The target is the cobalamin biosynthesis protein CbiX from Marinobacter.

Target sequence: MTQPHQIILLAHGSSDARWCETFEKLAEPTVESIENAAIAYMELAEPSLDTIVNRAKGQGVEQFTVVPLFLAAGRHLRKDVPAMIERLEAEHGVTIRLAEPIGKNPRLGLAIRDVVKEELERSEH

Starting binder: MSELLETLSYLLVASFDNEELRRELAEAFRKVREKYGSNGVKKLFSIFAYLARVAESDDDDYVIREAEKAIEILEELASQ

Folding the sequences together gives this model.
């Protein structure tokens, strides 16, 4: 019995609505197809990571996976996000796994290659 | 397709800790996308790879310096 599990797509956040809209569009296929998947922001936008964890815990969820929407593992992913996760685990009594950032997944590189190939084929004008 | 480049640009830029730098990088990438549209994809990939490596450094001065160089390159590309 795999019950219940919250997937969190973690974006940096920005006061610029265009940033948030871009990440929400990126998350849309996942949120629409996977029950208990939601986007959260590290800062400057709602919902925060804390908000999503607290809300899901209130619904009985104790298992979480954070998928960072980042191309590279900068200081936030190496220090800030792990520290946030450790604090939230202790505070709520939950388990939160940090996945690799999507930029590390080779499937992203293949998708980029395929898109580039399509664009080169369109360059017949 | 320009949506993919925009998304990749934001994914890369989000990896930087400095908010002002994130704003400047995002704007520089936007200018290149506007000029080249889908034809700019190849021009951007080497810069993406470079900046992804820069973003992983803990040396804040190095990150700022190298990102500023990349911004100048992007702005020059957008002005061609």

Every structure and binding outcome described here is computed rather than measured.

## Design 1

What do Met1Asn, Val13Leu and Asp60Leu do to the starting binder, the first parent?

Result: Predicted affinity is about the same, and the parent stays. Asn1 trades methionine's packing against the target's Val115 and Glu119 for a backbone hydrogen bond to Glu119. Leu13 still meets target Trp19, while Leu60 replaces a salt bridge to target Arg75 with packing. These exchanges may offset one another.

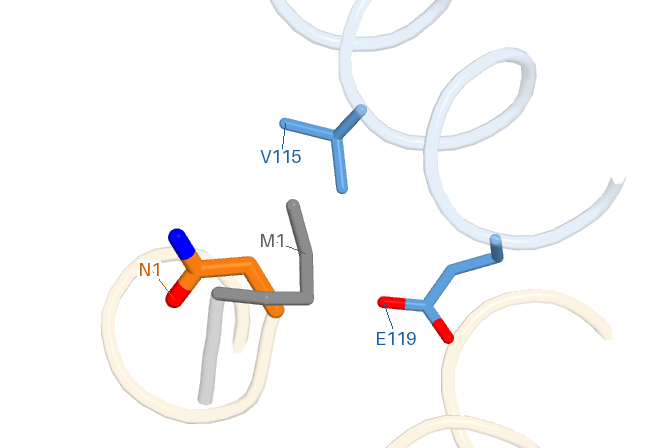
Met1Asn, with the old side chain in gray, the new in orange, and target Val115 and Glu119 in blue. In every panel, a dashed line is a polar contact in that particular model; a bond that most other predictions lack is treated as absent in the text.

## Design 2

How does the first helix respond to Leu8His, Leu11Phe and Ser15Thr?

Result: Predicted affinity falls. The binder cannot be placed reliably, so only the old contacts offer clues. Leu8 and Leu11 cover hydrophobic target residues, and Ser15 hydrogen-bonds to the target backbone at Leu71 and Ala72. Added polarity or bulk may disturb this fit.

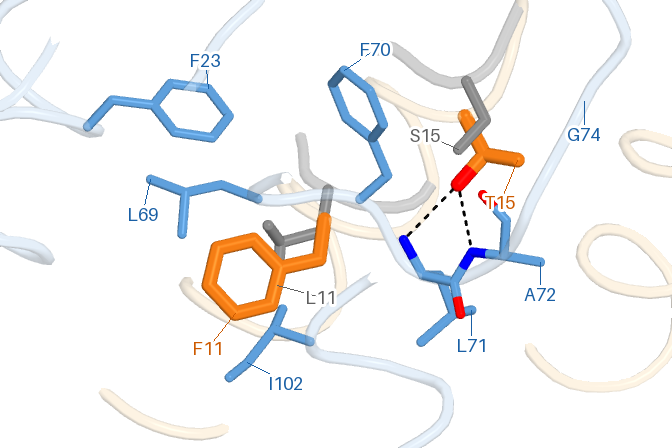
Leu11Phe and Ser15Thr with target Phe23, Leu71, Ala72 and Ile102.

## Design 3

What about Phe45Met and Ala52Phe, both in the third helix?

Result: Predicted affinity barely moves, and neither mutation is kept. Met45 retains contact with target Val116 but lets go of Ile112, while Phe52 reaches target Leu71 and Ala72. Packing gained in one place may balance packing lost in another.

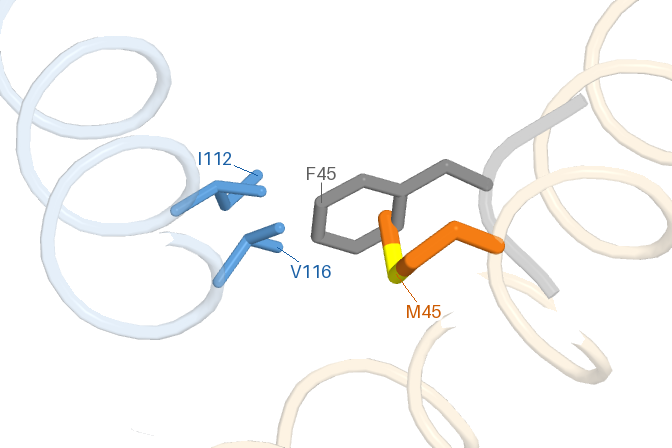
Phe45Met beside target Ile112 and Val116.

## Design 4

What happens with Ser2Asn and Leu11Met?

Result: Predicted affinity rises, and this becomes the parent. Met11 keeps the backbone hydrogen bond to target Leu71 and adds packing against Phe70 and Leu71, though it leaves Leu26. Its flexible chain may follow this hydrophobic pocket better than branched leucine. Binder position 2 has no lasting contact, so Met11 is the likelier cause, though it is not tested alone.

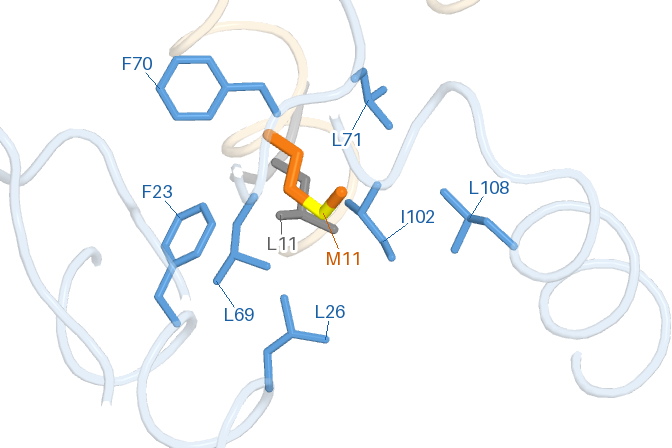
Leu11Met among target Phe23, Leu26, Phe70 and Leu71.

## Design 5

How do Leu4Phe, Tyr10Lys and Phe45Glu change things?

Result: This is a far better predicted binder, and all three mutations carry forward. In the first helix, Phe4 spans target Ile112 as well as Val115. Lys10 lies along target Trp19, Thr22 and Phe23 as tyrosine did, and adds a hydrogen bond to Thr22, a role suited to a long carbon chain with a polar tip. Glu45 loses phenylalanine's contacts with target Ile112 and Val116 in this model, so the first helix plausibly supplies the gain.

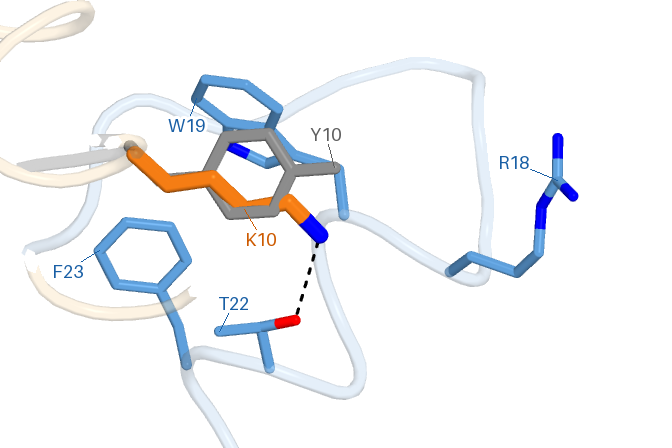
Tyr10Lys with target Trp19, Thr22 and Phe23.

## Design 6

Where do Leu12Ala, Gly37Thr and Asn39Ser lead?

Result: Predicted affinity rises, giving a new parent. Ala12 still touches target Leu71, Thr37 makes no lasting contact, and Ser39 only grazes target Ser123. These contacts explain little. The benefit may be indirect, since the binder's Tyr36 gains a hydrogen bond to target Glu119 and its Leu5 reaches target Val115.

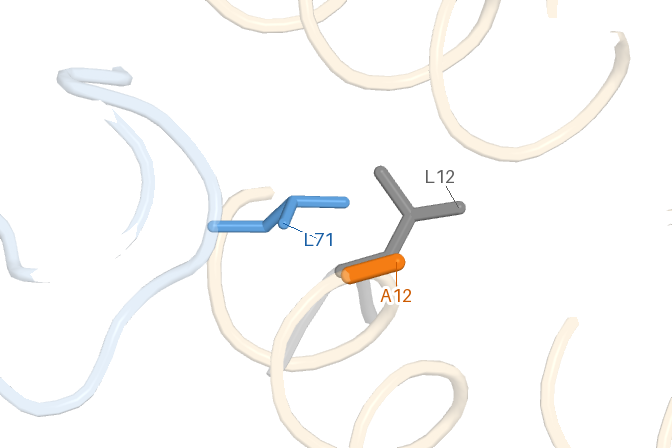
Leu12Ala next to target Leu71.

## Design 7

What follows from three aromatic mutations, Lys10Phe, Glu45Phe and Phe48Tyr?

Result: Predicted affinity falls sharply. Phe10 keeps lysine's packing partners but cannot hydrogen-bond to target Thr22. Phe45 meets target Ile112 and Val116, which Glu45 also reaches in the current parent, so it adds no partner. Tyr48 largely slips off target Leu71. The lost hydrogen bond and looser packing may both contribute.

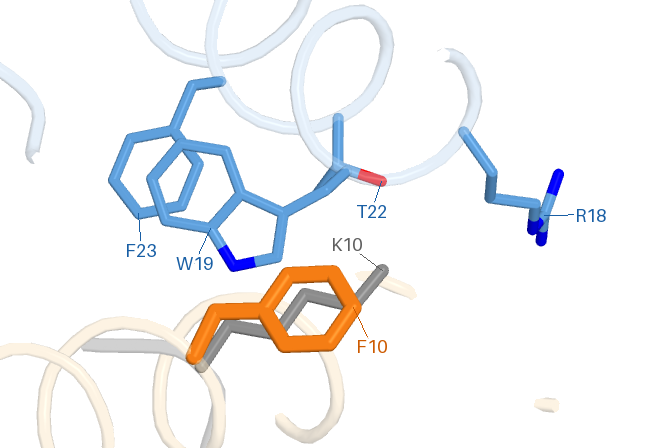
Lys10Phe with target Trp19, Thr22 and Phe23.

## Design 8

How do the hydrophobic swaps Leu8Phe, Val41Ile and Phe48Ile fare?

Result: The design is a much poorer predicted binder. Phe8 exchanges target Leu108 for Leu71, Ile41 loses target Val116, and Ile48 only brushes target Leu71. The binder's Ser38 also loses its hydrogen bond to target Glu119. Larger side chains at binder positions 8 and 41 may keep the helices from seating closely.

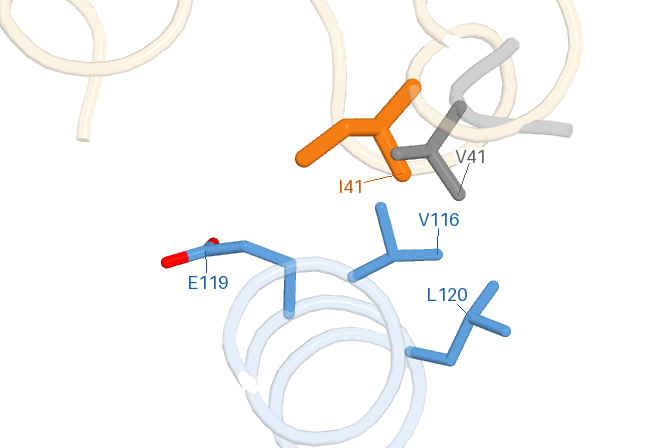
Val41Ile with target Val116, Glu119 and Leu120.

## Design 9

What is the effect of Leu5Asp, Arg22Asn and Val41Leu?

Result: Predicted affinity falls steeply, and no dependable model of the complex emerges. In the parent, Leu5 touches target Val115, Arg22 touches target His12, and Val41 sits against target Val116, Glu119 and Leu120. Placing aspartate's charge beside a valine is one plausible cost, but the three effects cannot be separated.

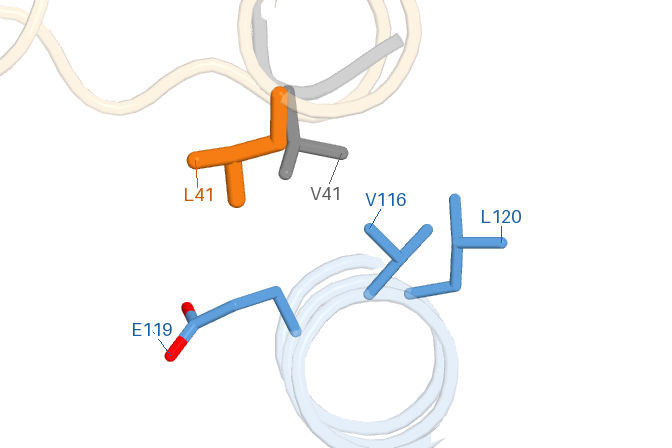
Val41Leu with target Val116, Glu119 and Leu120.

## Design 10

What do Phe4Tyr, Lys10Asp and Ser39Tyr bring?

Result: They make a far poorer predicted binder, whose position on the target is uncertain. Tyr4 might push a hydroxyl into the hydrophobic patch that the parent's Phe4 covers: target Leu108, Ala111, Ile112 and Val115. Asp10 both shortens the side chain and reverses its charge, while Tyr39 adds bulk near target Ser123.

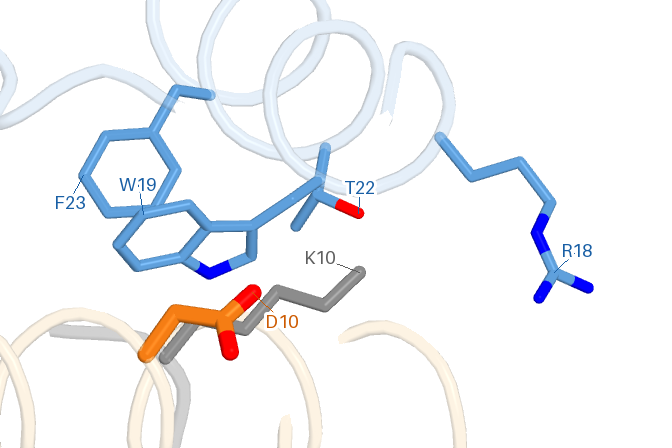
Lys10Asp with target Arg18, Trp19, Thr22 and Phe23.

## Design 11

How does the parent take Phe4Leu, Lys10Ile and Ala55Ile?

Result: Predicted affinity falls. Leu4 no longer reaches target Leu108, and Ile10 offers no hydrogen bond to target Thr22. Ile55 gains contacts with target Leu71, Ala72 and Arg78, yet the binder's Met11 loses its packing and backbone hydrogen bond with Leu71. New contacts may come at the expense of more useful ones.

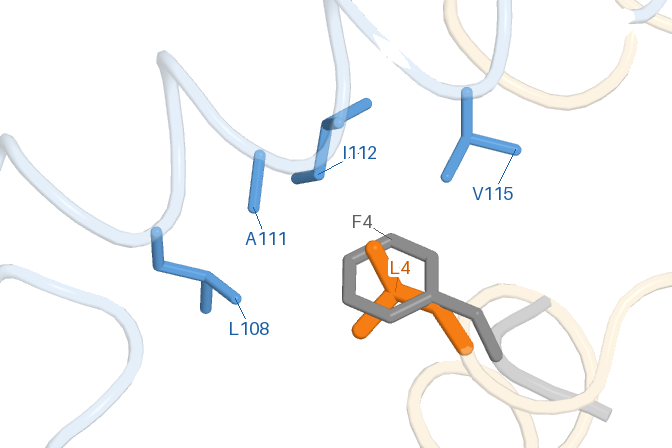
Phe4Leu against target Leu108, Ala111, Ile112 and Val115.

## Design 12

What comes of Thr7Ala, Phe48Ile and Ala67Gly?

Result: This is a better predicted binder and becomes the parent. Ala7 only skims target Thr22 and Leu26, Ile48 withdraws from target Leu71, and Gly67 has no stable target contact. Meanwhile the binder's Leu8 reaches target Leu71 and its Met11 reaches target Leu26, so smaller side chains may let neighbors settle in. Phe48Ile also appears in design 8, which suggests that its companions there account for that loss.

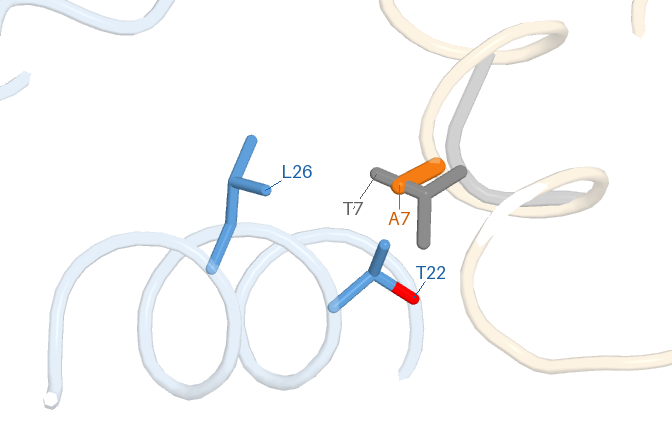
Thr7Ala beside target Thr22 and Leu26.

## Design 13

What if Ala7Thr is combined with Lys10Leu and Arg22Thr?

Result: Predicted affinity falls. Thr7 regains its packing against target Thr22 and Leu26, but Leu10 forfeits the hydrogen bond to Thr22. Shortening the binder's Arg22 removes contact with target His12 and a hydrogen bond to His76. These losses probably outweigh any value in the restored packing.

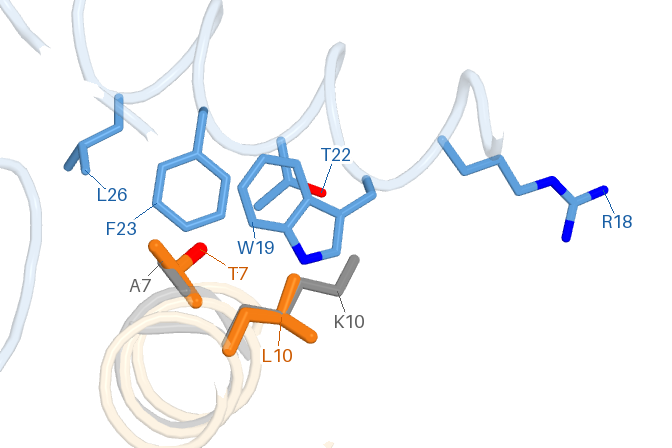
Lys10Leu and Ala7Thr with target Trp19, Thr22, Phe23 and Leu26.

## Design 14

How do Met11Trp and Asp17Glu compare with the parent?

Result: They yield a much poorer predicted binder. Trp11 reaches target Leu108 but loses Leu26, Phe70 and the backbone hydrogen bond to Leu71, suggesting that its rigid ring fits the pocket badly. In the following loop, Glu17 keeps the salt bridge to target Arg75 but leaves His76 and approaches the target's Asp80, a like charge.

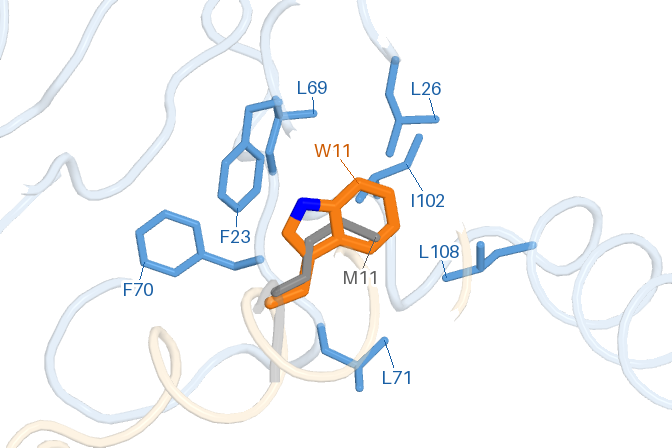
Met11Trp among target Leu26, Phe70, Leu71 and Leu108.

## Design 15

What do Phe4Ile, Val41Leu and Lys42Leu do?

Result: Predicted affinity falls a long way. Ile4 retains only Val115 of its target patch, and both Leu41 and Leu42 lose target Leu120. As in design 8, enlarging binder position 41 coincides with loss of the hydrogen bond from Ser38 to target Glu119. Shape seems to matter here as well as hydrophobicity.

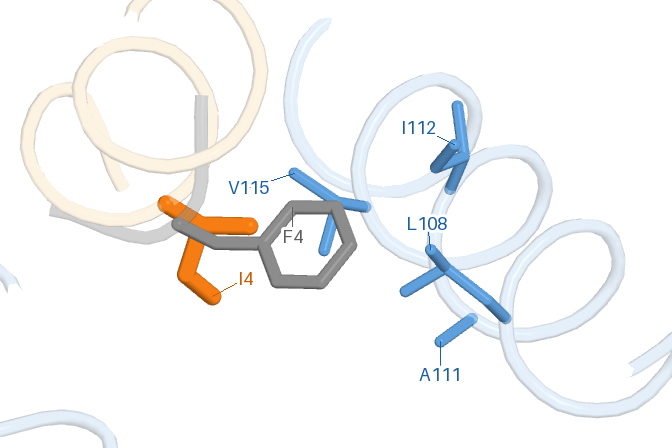
Phe4Ile with target Leu108, Ala111, Ile112 and Val115.

## Design 16

What happens with Lys10Asp, Ile48Leu and Asp58Tyr?

Result: The design is a far poorer predicted binder. Asp10 loses target Thr22 altogether. Tyr58 rests against target Arg78 but gives up salt bridges to Arg75 and Arg78. Leu48 gains target Leu71 as the binder's Leu8 loses it, leaving the missing polar interactions as the likelier explanation.

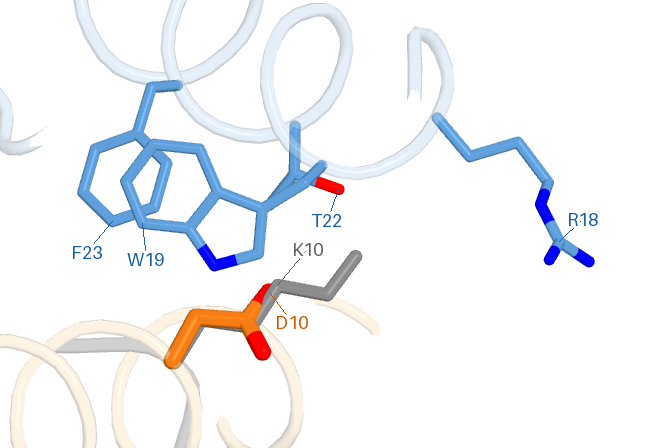
Lys10Asp beside target Trp19, Thr22 and Phe23.

## What the target favors

The best overall is design 12, a far better predicted binder than the start. It carries Ser2Asn, Leu4Phe, Thr7Ala, Tyr10Lys, Leu11Met, Leu12Ala, Gly37Thr, Asn39Ser, Phe45Glu, Phe48Ile and Ala67Gly.

Final binder: MNEFLEALSKMAVASFDNEELRRELAEAFRKVREKYTSSGVKKLESIIAYLARVAESDDDDYVIREGEKAIEILEELASQ

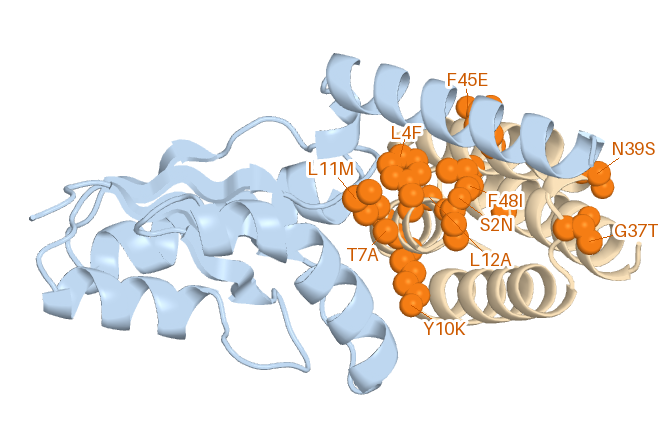
The final complex, with the target in pale blue, the binder in pale orange and mutated side chains as orange spheres.

Because the mutations come in groups, preferences at single positions are inferences. In the binder's first helix, the predictions favor phenylalanine at 4 across the target's hydrophobic patch from Leu108 to Val115, and flexible methionine at 11, with its backbone bonded to target Leu71. At 10 they favor lysine, which both packs and hydrogen-bonds to target Thr22. Alanine suffices at 7 and 12.

Elsewhere, the favored binder keeps compact Val41 against target Val116 and Leu120, with Tyr36 and Ser38 hydrogen-bonding to target Glu119. Its Ser15 bonds to the target backbone, its Arg22 reaches target His12 and His76, and its aspartates at 17, 58 and 60 complement the target's Arg75 and Arg78.

The predictions disfavor designs that put aromatic rings at binder positions 8 or 11, enlarge Val41, replace Phe4 or Lys10, bring a charge to position 5, or give up the salt bridges of Asp58.